The target was a bacterial 2-oxo-4-hydroxy-4-carboxy-5-ureidoimidazoline decarboxylase.

Target sequence: MSGLERLNKMMSSEARAELLRCCGSSRWADGMVRSRPFRDAEHLLAEAAWLWKQTGPEDWREAITHHPRIGDVSQLRAKFASTATWSSQEQGGVVGADEAVLQGLADGNAEYERRFGFIFLVCATGKSAAEMLALLRERLDNSPDEELRIAAEEQAKITRIRLEKLLAS

Starting minibinder sequence: SPPPLSPRNQERMERIIEVLMWMLDQQLDPNQLAEALAAFLAGDDEDDEESEEFRQRFFAQLFQIMQRMQEQMSPEELMRFFFQ

Predicted structure:
Amino acid sequence: MSGLERLNKMMSSEARAELLRCCGSSRWADGMVRSRPFRDAEHLLAEAAWLWKQTGPEDWREAITHHPRIGDVSQLRAKFASTATWSSQEQGGVVGADEAVLQGLADGNAEYERRFGFIFLVCATGKSAAEMLALLRERLDNSPDEELRIAAEEQAKITRIRLEKLLAS
Amino acid sequence: SPPPLSPRNQERMERIIEVLMWMLDQQLDPNQLAEALAAFLAGDDEDDEESEEFRQRFFAQLFQIMQRMQEQMSPEELMRFFFQ
Repeated sequence: MSGLERLNKMMSSEARAELLRCCGSSRWADGMVRSRPFRDAEHLLAEAAWLWKQTGPEDWREAITHHPRIGDVSQLRAKFASTATWSSQEQGGVVGADEAVLQGLADGNAEYERRFGFIFLVCATGKSAAEMLALLRERLDNSPDEELRIAAEEQAKITRIRLEKLLAS
Repeated sequence: SPPPLSPRNQERMERIIEVLMWMLDQQLDPNQLAEALAAFLAGDDEDDEESEEFRQRFFAQLFQIMQRMQEQMSPEELMRFFFQ
């Protein structure tokens, strides 16, 4: 059974749960459930995009809340020194460059959430870690309303990719 | 079992793992993960035994995280995917 056939035939409650894993907006997910059966993948993706365009800021904030928070892995955190850096970075050269970008993303993601109240969203497909860090630093300067709109656009890109993965399963 | 990492290296590992988990949530392609980590995973000529052990433990932990998230890859497949 194809992923599309499975989605079309499963119980509404199960379909809703699957769709919420693609986008955490209840309004969007309920609209998708009501739009079943989908004729093909193209119809499903077009409907997903159309329904997302009908949503607004409250729906966008809801969707963003369903992404894992930055600190979820850190609940395994033990007592440690405040900040650690890779030793010999100024001497060893190369190792610190990619780690420095990853540590910069860790710091920037925490700052972004403090400033805007939701996690930094960027569709990472096709982007390097350095590109994501540059975007994060640029977007930290945006107004809250502008940033929420940009995050909603990025959510739409993530949603499409997750739907494509769902259909391929 | 191997000894615990120093507190400094354990915090360092946790922060990097948080970023990698976030990238995967943001739909980073697993093929691109290896590129994002290439210099970090390669090490350098001045690495001591502790630095090499840190990379090996990090790699092992990354494998477990990826396997749990995907449910379709064995540790050997993840090694080939990222290493070769």

All structures and binding effects described here were predicted by computation, and none was measured.

The first step made Gln10Leu and Arg12Tyr in the binder's first helix. Gln10 had grazed the target's Phe80, while Arg12 had lain against the target's Glu99 and formed a salt bridge with it. The variant ranked lower than the starting design, which remained the running best. It could not be placed reliably on the target. Losing the charge pair was a plausible cause, though neither substitution was tested alone.

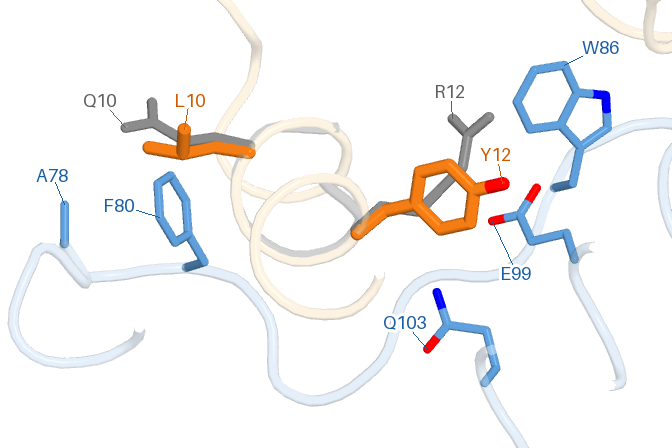
Arg12Tyr and Gln10Leu laid onto the earlier pose near target Phe80 and Glu99, with old side chains gray, new ones orange and target residues blue. Throughout, dashed lines are the polar contacts of just the one model drawn; the text follows the consensus of the predictions, so the two can differ.

Next came Glu11Tyr, at a first-helix position with no lasting target contact. Predicted binding was about the same, and the substitution was not kept. The tyrosine found no steady partner either. The pose shifted and binder Arg12 lost its packing against target Glu99, apparently at little cost.

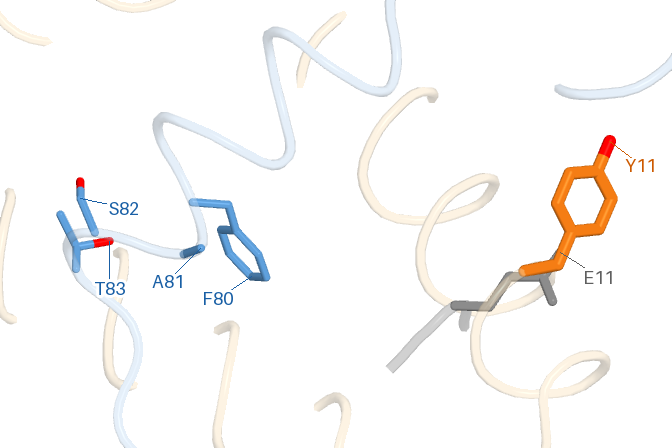
Glu11Tyr with target Phe80, Ala81, Ser82 and Thr83.

Asp25Glu lengthened an acidic side chain near the end of the first helix. Asp25 had rested against target His67 and Pro68, hydrogen-bonded to His67, and held target Arg162 through a salt bridge and a backbone hydrogen bond. The variant scored below the running best and was dropped. Its placement was uncertain. Since the charge was unchanged, these partners probably required the shorter reach of aspartate.

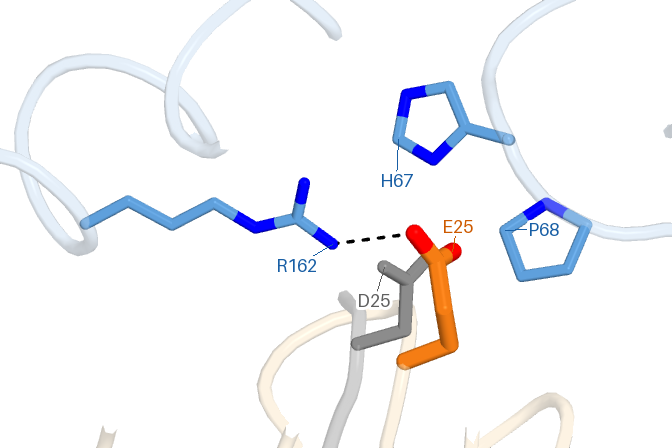
Asp25Glu beside target His67, Pro68 and Arg162.

The fourth step combined Gln10His, Arg12Pro, Gln26Met and Leu37Phe. Gln26, at the end of the first helix, had touched target Leu121 and hydrogen-bonded to the backbone of target Val122, while its own backbone paired with that of target Ala124. Arg12 had its bridge to target Glu99, and Gln10 and Leu37 had only brushed target Phe80 and Leu102, respectively. The set was predicted to be very damaging and was discarded. No dependable pose emerged. Proline could have disrupted the helix, and methionine could not replace the amide's hydrogen bond.

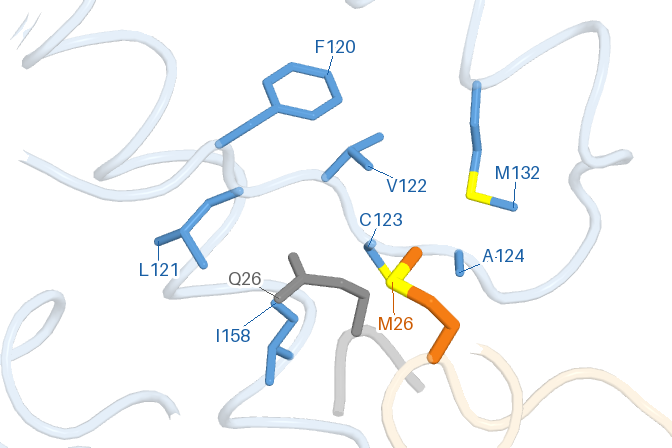
Gln26Met laid onto the earlier pose, with target Leu121, Val122 and Ala124.

Arg8Lys exchanged one basic residue for another early in the first helix, where the arginine had no stable target contact. It was predicted to be tolerated, with no clear gain, so the running best stood. Although the pose shifted, the lysine also stayed out of the interface.

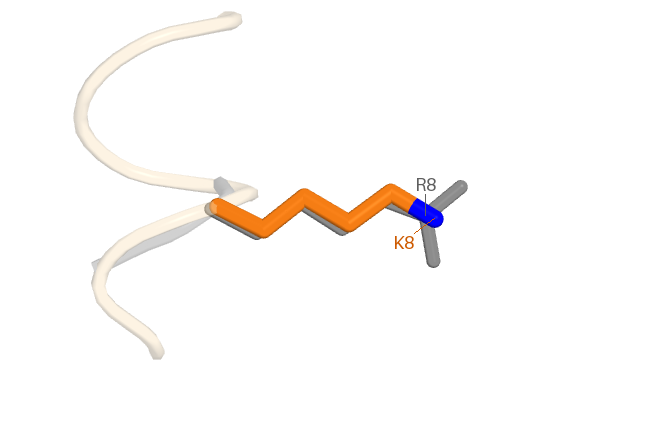
Arg8Lys with the old binder laid onto the new pose and no target residue close enough to draw.

The sixth step introduced Glu18Asn, Met23Ala, Leu28Ile and Glu35Arg. Glu18 had contacted target Val73, Met23 target Ala129 and Met132, and Leu28, in the loop after the first helix, target Ala124. Glu35 had no steady partner. The variant ranked about level with the running best and was not adopted. Asn18 and Ala23 made only glancing contacts, Ile28 still met Ala124, and Arg35 remained free. In the shifted pose, binder Ile16 gained target Leu102 and Gln103 and binder Asp29 gained target Thr125, perhaps offsetting the packing lost, which included some by binder Arg12 and Gln27.

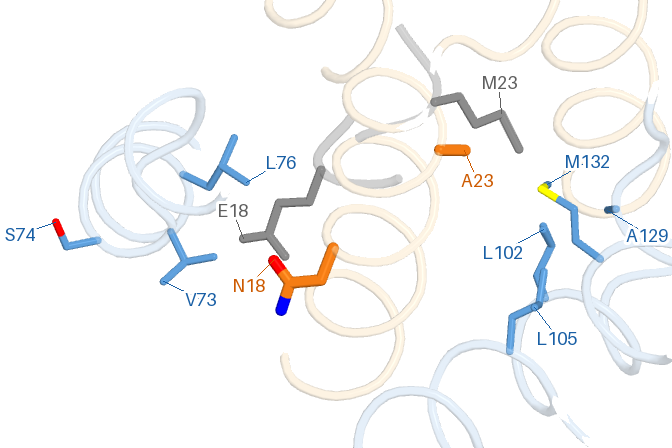
Glu18Asn and Met23Ala with target Val73, Leu76, Ala129 and Met132.

Pro7Gln, Met23Trp and Gln26Leu followed, all in the first helix. Pro7 had made no regular contact, Met23 had sat against target Ala129 and Met132, and Gln26 had bonded to the target backbone at Val122 and Ala124. Predicted binding was far weaker, and the set was rejected. Without a trustworthy pose the cause stayed open, but crowding by tryptophan and loss of the glutamine amide were both candidates.

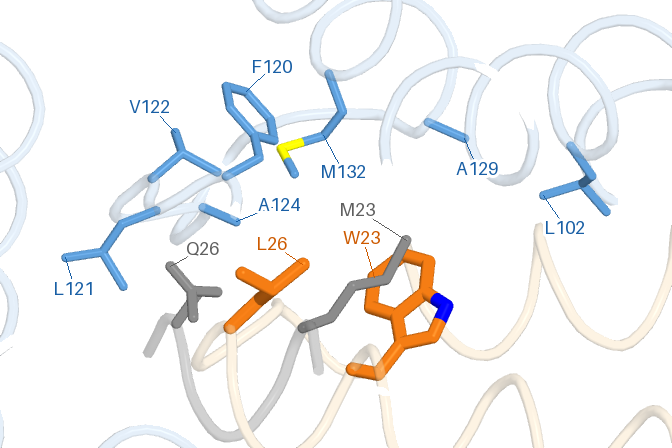
Gln26Leu and Met23Trp near target Val122, Ala124, Ala129 and Met132.

The eighth step made Val19Leu, Leu28Arg and Ala39Gly. Val19 had nestled among target Leu102, Leu105 and Ala106, and Leu28 had touched target Ala124. Ala39, in the second helix, had met target Asp98 with packing and a backbone hydrogen bond. The variant was inferior by the score and was left behind. Its contacts could not be assigned with confidence. Leucine may have overfilled the valine's site, arginine may have suited a nonpolar contact poorly, or glycine may have loosened the helix.

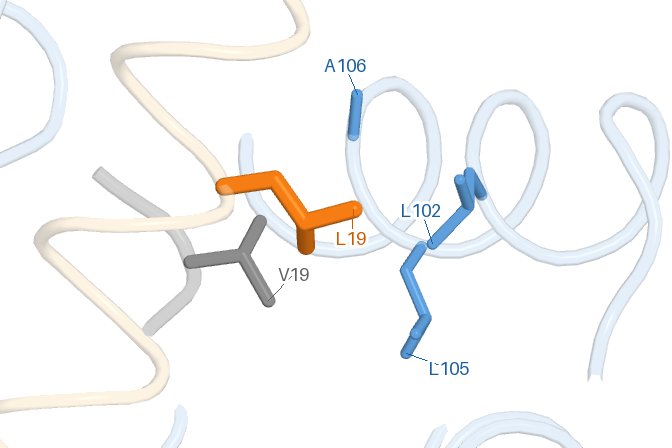
Val19Leu among target Leu102, Leu105 and Ala106.

Glu18Ile, Gln26Glu, Phe40Val and Asp44Glu were then tried together. Glu18 had leaned on target Val73, Gln26 had bonded to the backbone of target Val122, Phe40 had touched target Glu99, and Asp44 had no fixed partner. This design scored far below the running best and was not kept. No reliable complex was predicted. Glutamate has nearly the shape of glutamine but cannot donate a side-chain hydrogen bond to a backbone carbonyl, which may have contributed.

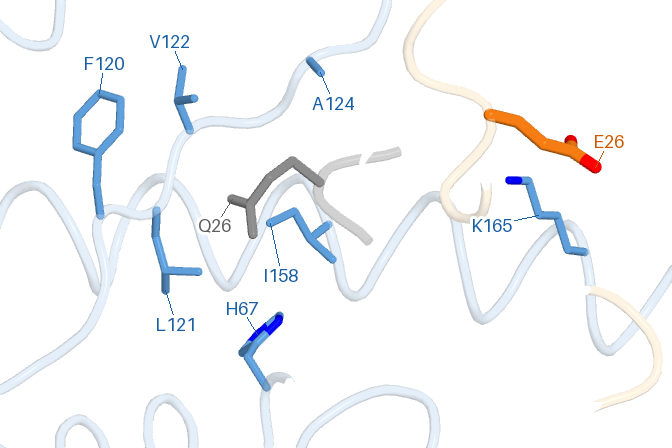
Gln26Glu laid onto the earlier pose near target Leu121, Val122 and Ala124.

The tenth step made Gln26Phe alone, replacing the residue that lay against target Leu121 and bonded to target Val122 and Ala124. It ranked far lower, leaving the starting design in place. The binder had no well-defined position on the target. Here the loss belonged to a single substitution, and it suggested that a bulky ring could not stand in for a slender amide bonded to the target backbone.

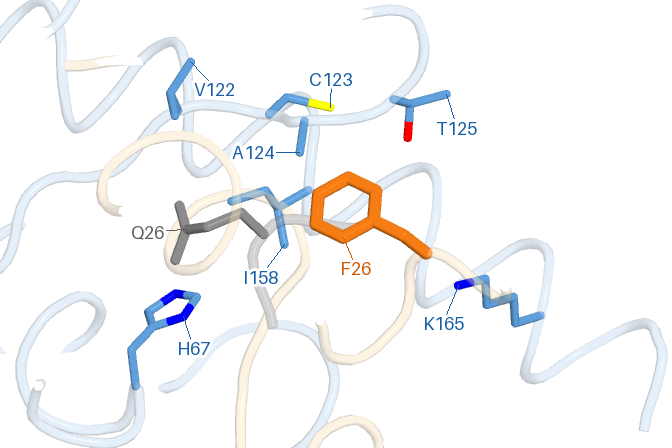
Gln26Phe laid onto the earlier pose, with target His67, Val122 and Ala124.

Leu28Val shortened the loop residue that had rested on target Ala124. It was predicted to be advantageous and gave a new running best. Valine kept the Ala124 contact while the pose adjusted. Binder Asp29 now met target Thr125 and hydrogen-bonded to the backbone of target Gly126, and binder Gln32 reached target Ser128. Binder Arg12 and Met23 gave up packing against target Glu99 and Ala129, respectively. The smaller side chain probably let the binder's loop settle more closely along the target's.

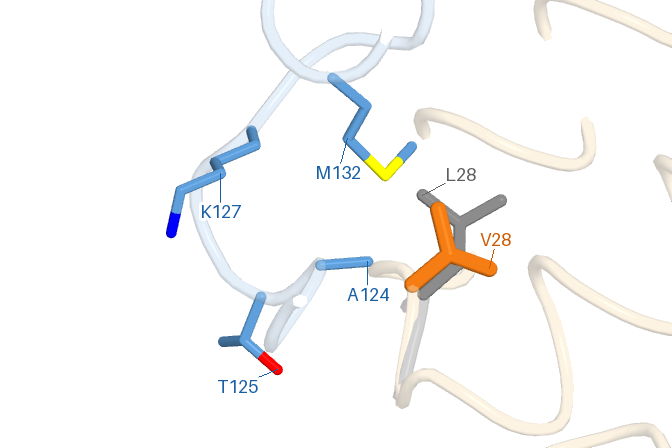
Leu28Val beside target Ala124, Thr125, Lys127 and Met132.

On that background, the twelfth step made Gln27Lys, Ala39Glu and Glu50Leu. Gln27, in the loop, had backbone hydrogen bonds with target Thr125, lay against target Ile158, Ile161 and Arg162, and hydrogen-bonded to target Lys165. Ala39 had touched target Asp98, and Glu50 had skimmed target Trp86 and Ser87. Predicted binding was much weaker, and none was retained. The pose was unresolved, but repulsion was a reasonable explanation: lysine was placed near two basic target residues, and glutamate beside an acidic one.

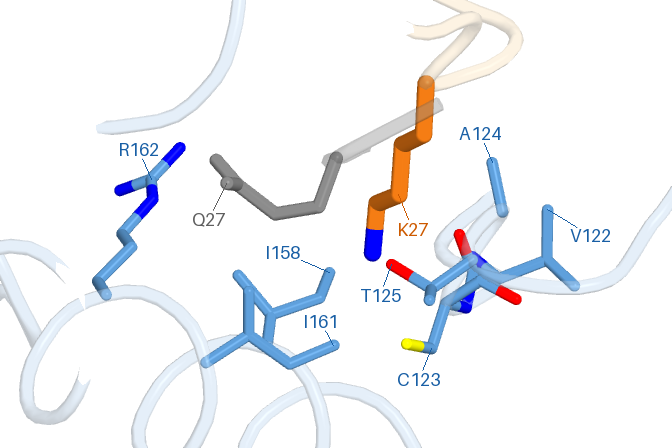
Gln27Lys laid onto the earlier pose near target Thr125, Ile158, Ile161 and Arg162.

Trp22Ser, Ser51Trp and Ile65Asp came next. Trp22, in the first helix, had fitted among target Leu105, Asn109, Phe120, Val122 and Met132 and hydrogen-bonded to the Phe120 backbone. In the third helix, Ser51 had grazed target Trp86, and Ile65 had contacted target Leu76 and Phe80. The variant was far inferior by the score and was discarded. In a shifted pose, Ser22 only brushed target Ile70 and Asn109, and Asp65 held no steady contact. Trp51 touched and hydrogen-bonded to target Glu99, but this apparently could not repay the loss of hydrophobic packing at the other two sites.

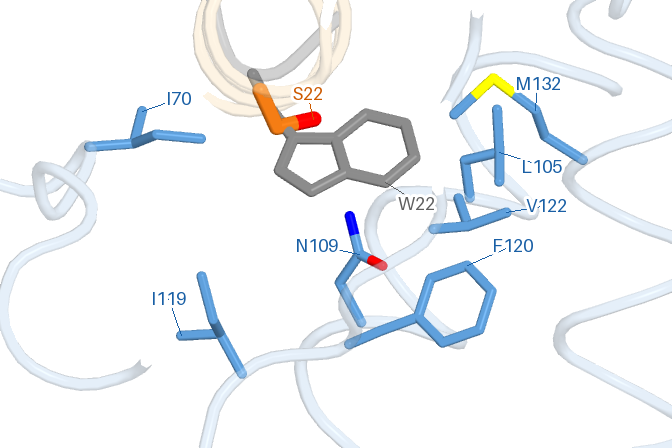
Trp22Ser with target Leu105, Asn109, Phe120, Val122 and Met132.

The fourteenth step combined Gln26Asn, Glu50Lys and Glu77Asp. Gln26 had bonded to the target backbone at Val122 and Ala124, Glu50 had lightly touched target Trp86 and Ser87, and Glu77, in the fourth helix, had formed a salt bridge with target Arg21. The combination ranked much lower and was dropped. It yielded no credible pose. Asparagine kept the amide but may have been too short to reach Val122, although the other substitutions could have shared the blame.

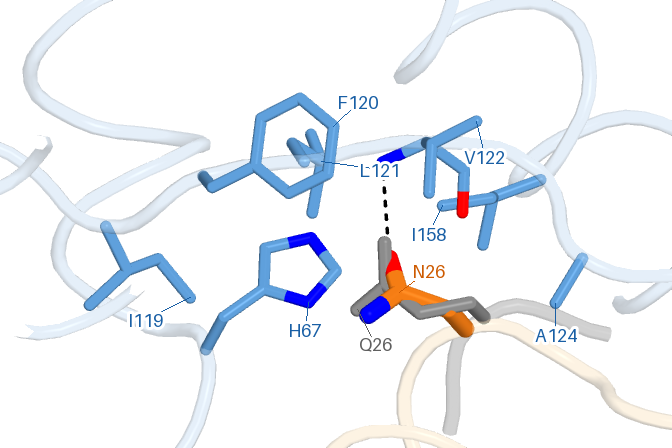
Gln26Asn near target Phe120, Leu121, Val122 and Ala124.

Arg8Ala, Arg15Lys, Gln27Glu and Asp44Asn formed the next set. Arg8 and Asp44 had no consistent partners. Arg15 had touched target Ala106, hydrogen-bonded to target Gln103 and paired with target Asp107, while Gln27 had lain between target Thr125 and the helix bearing target Arg162 and Lys165. The variant scored above the running best, and all four substitutions were carried forward. Glu27 kept the Thr125 bonds and formed salt bridges with both Arg162 and Lys165. Lys15 lost the Gln103 bond but retained its other contacts, and Ala8 and Asn44 stayed free. Charge matching at position 27 was the likeliest benefit, though it was not isolated.

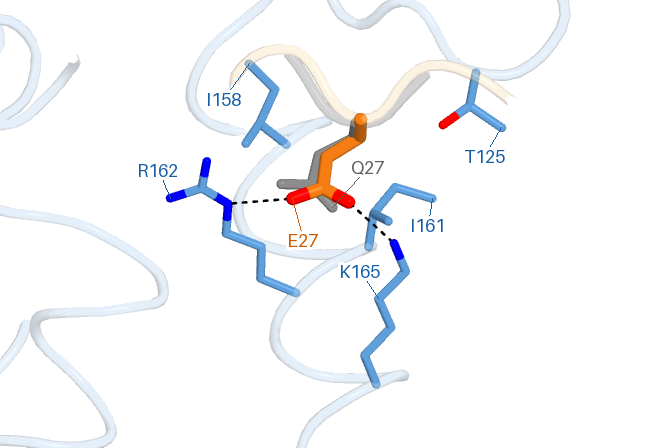
Gln27Glu with target Thr125, Ile161, Arg162 and Lys165.

The sixteenth step made Ile16Leu, Phe40Ile and Phe81Ile. Ile16, in the first helix, had contacted target Leu102 and Gln103. Phe40, in the second, by then only grazed target Glu99 and Leu102, and Phe81 had no steady contact. Predicted binding was stronger, and this became the running best. Leu16 added Glu99 to its contacts, Ile40 settled against Leu102, and Ile81 remained outside the interface. A closer fit around Leu102 may have explained the gain, but the individual contributions were unknown.

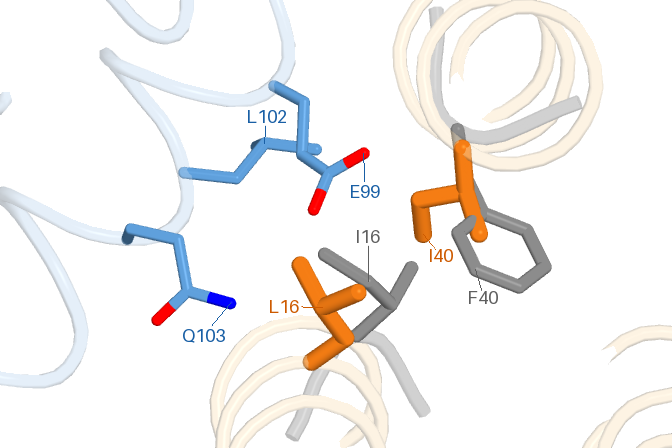
Ile16Leu and Phe40Ile beside target Glu99, Leu102 and Gln103.

Gly43Ala and Gln70Glu changed the second and third helices. Gly43 had made marginal contact with target Glu99, and Gln70 had no lasting partner. The pair was superior by the score, and both were kept. Ala43 rested against Glu99, while Glu70 met target Val73 and formed a salt bridge with target Arg77. As the pose shifted, binder Asp25 gained packing and a hydrogen bond to the backbone of target Arg69, and binder Leu33 reached target Leu76. Either the helix-favoring alanine or the new charge pair could have helped.

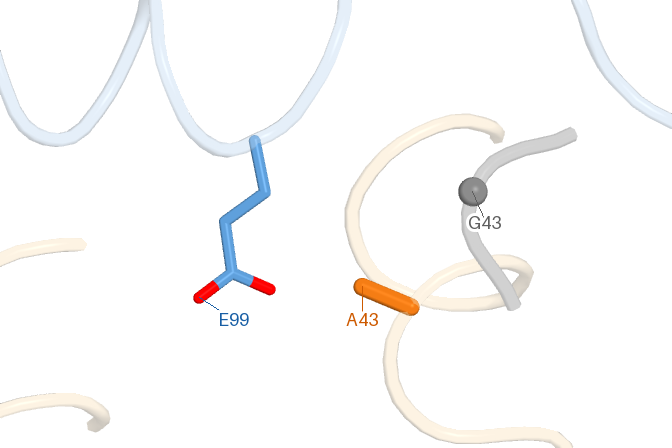
Gly43Ala next to target Glu99.

The eighteenth step made Val19Trp and Glu70Tyr. Val19 had sat against target Leu105 and Ala106, and Glu70 had engaged target Val73 and Arg77. The pair was predicted to be highly damaging and was rejected. Trp19 contacted target Leu102 and Leu105, whereas Tyr70 found no stable partner. Binder Glu14 took over the bridge to Arg77, but the recently gained contacts with target Arg69 and Leu76 disappeared. The large indole may have displaced the first helix, compounding the loss of Glu70.

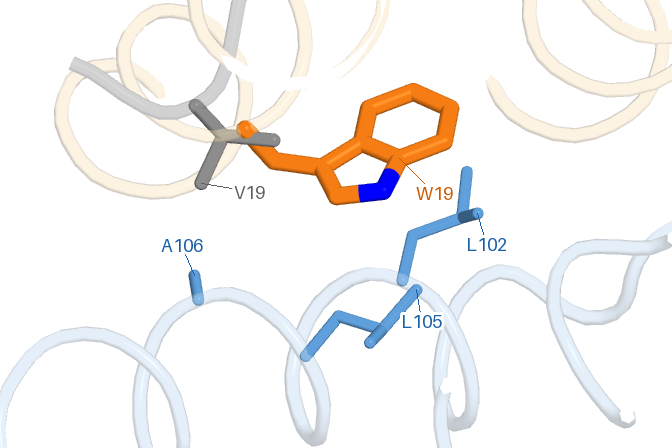
Val19Trp among target Leu102, Leu105 and Ala106.

The overall best design came from the seventeenth step and carried Arg8Ala, Arg15Lys, Ile16Leu, Gln27Glu, Leu28Val, Phe40Ile, Gly43Ala, Asp44Asn, Gln70Glu and Phe81Ile. It ranked far higher than the start, and its interface was predicted with confidence.

Final sequence: SPPPLSPANQERMEKLIEVLMWMLDQEVDPNQLAEALAAILAANDEDDEESEEFRQRFFAQLFQIMQRMEEQMSPEELMRIFFQ

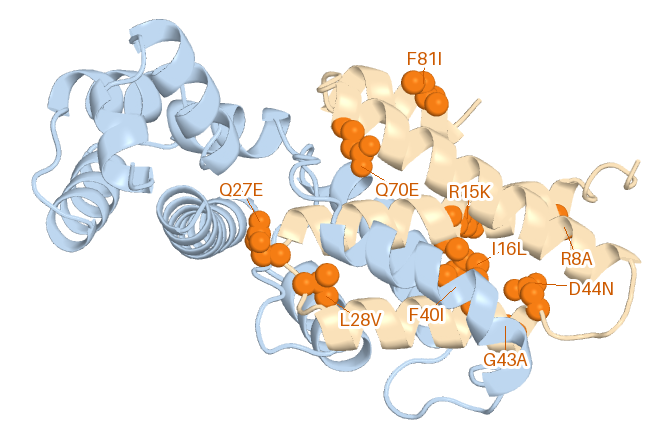
The whole final complex, with the target pale blue, the binder pale orange and side chains that differ from the start as orange spheres.

Against this target, the predictions favored a binder anchored by the end of its first helix and the following loop. That meant tryptophan at 22 in the largely hydrophobic site around target Phe120, aspartate at 25 for target His67 and Arg162, and glutamine at 26 for the backbone of target Val122. In the loop, they favored glutamate at 27 facing target Arg162 and Lys165, and a compact valine at 28. The higher-ranking designs also placed aliphatic residues at 16, 19 and 40 along the target helix bearing Leu102, alanine at 43, basic residues at 12 and 15 opposite target Glu99 and Asp107, and an acid at 70 opposite target Arg77.

The clearest things to avoid were lengthening binder Asp25 and replacing binder Gln26, where every variant ranked far lower, although only phenylalanine was tested alone. With less certainty, because the substitutions came in groups, the predictions also disfavored enlarging Val19, shrinking Trp22, removing the charge of Arg12, and putting a positive charge at binder position 27 or 28.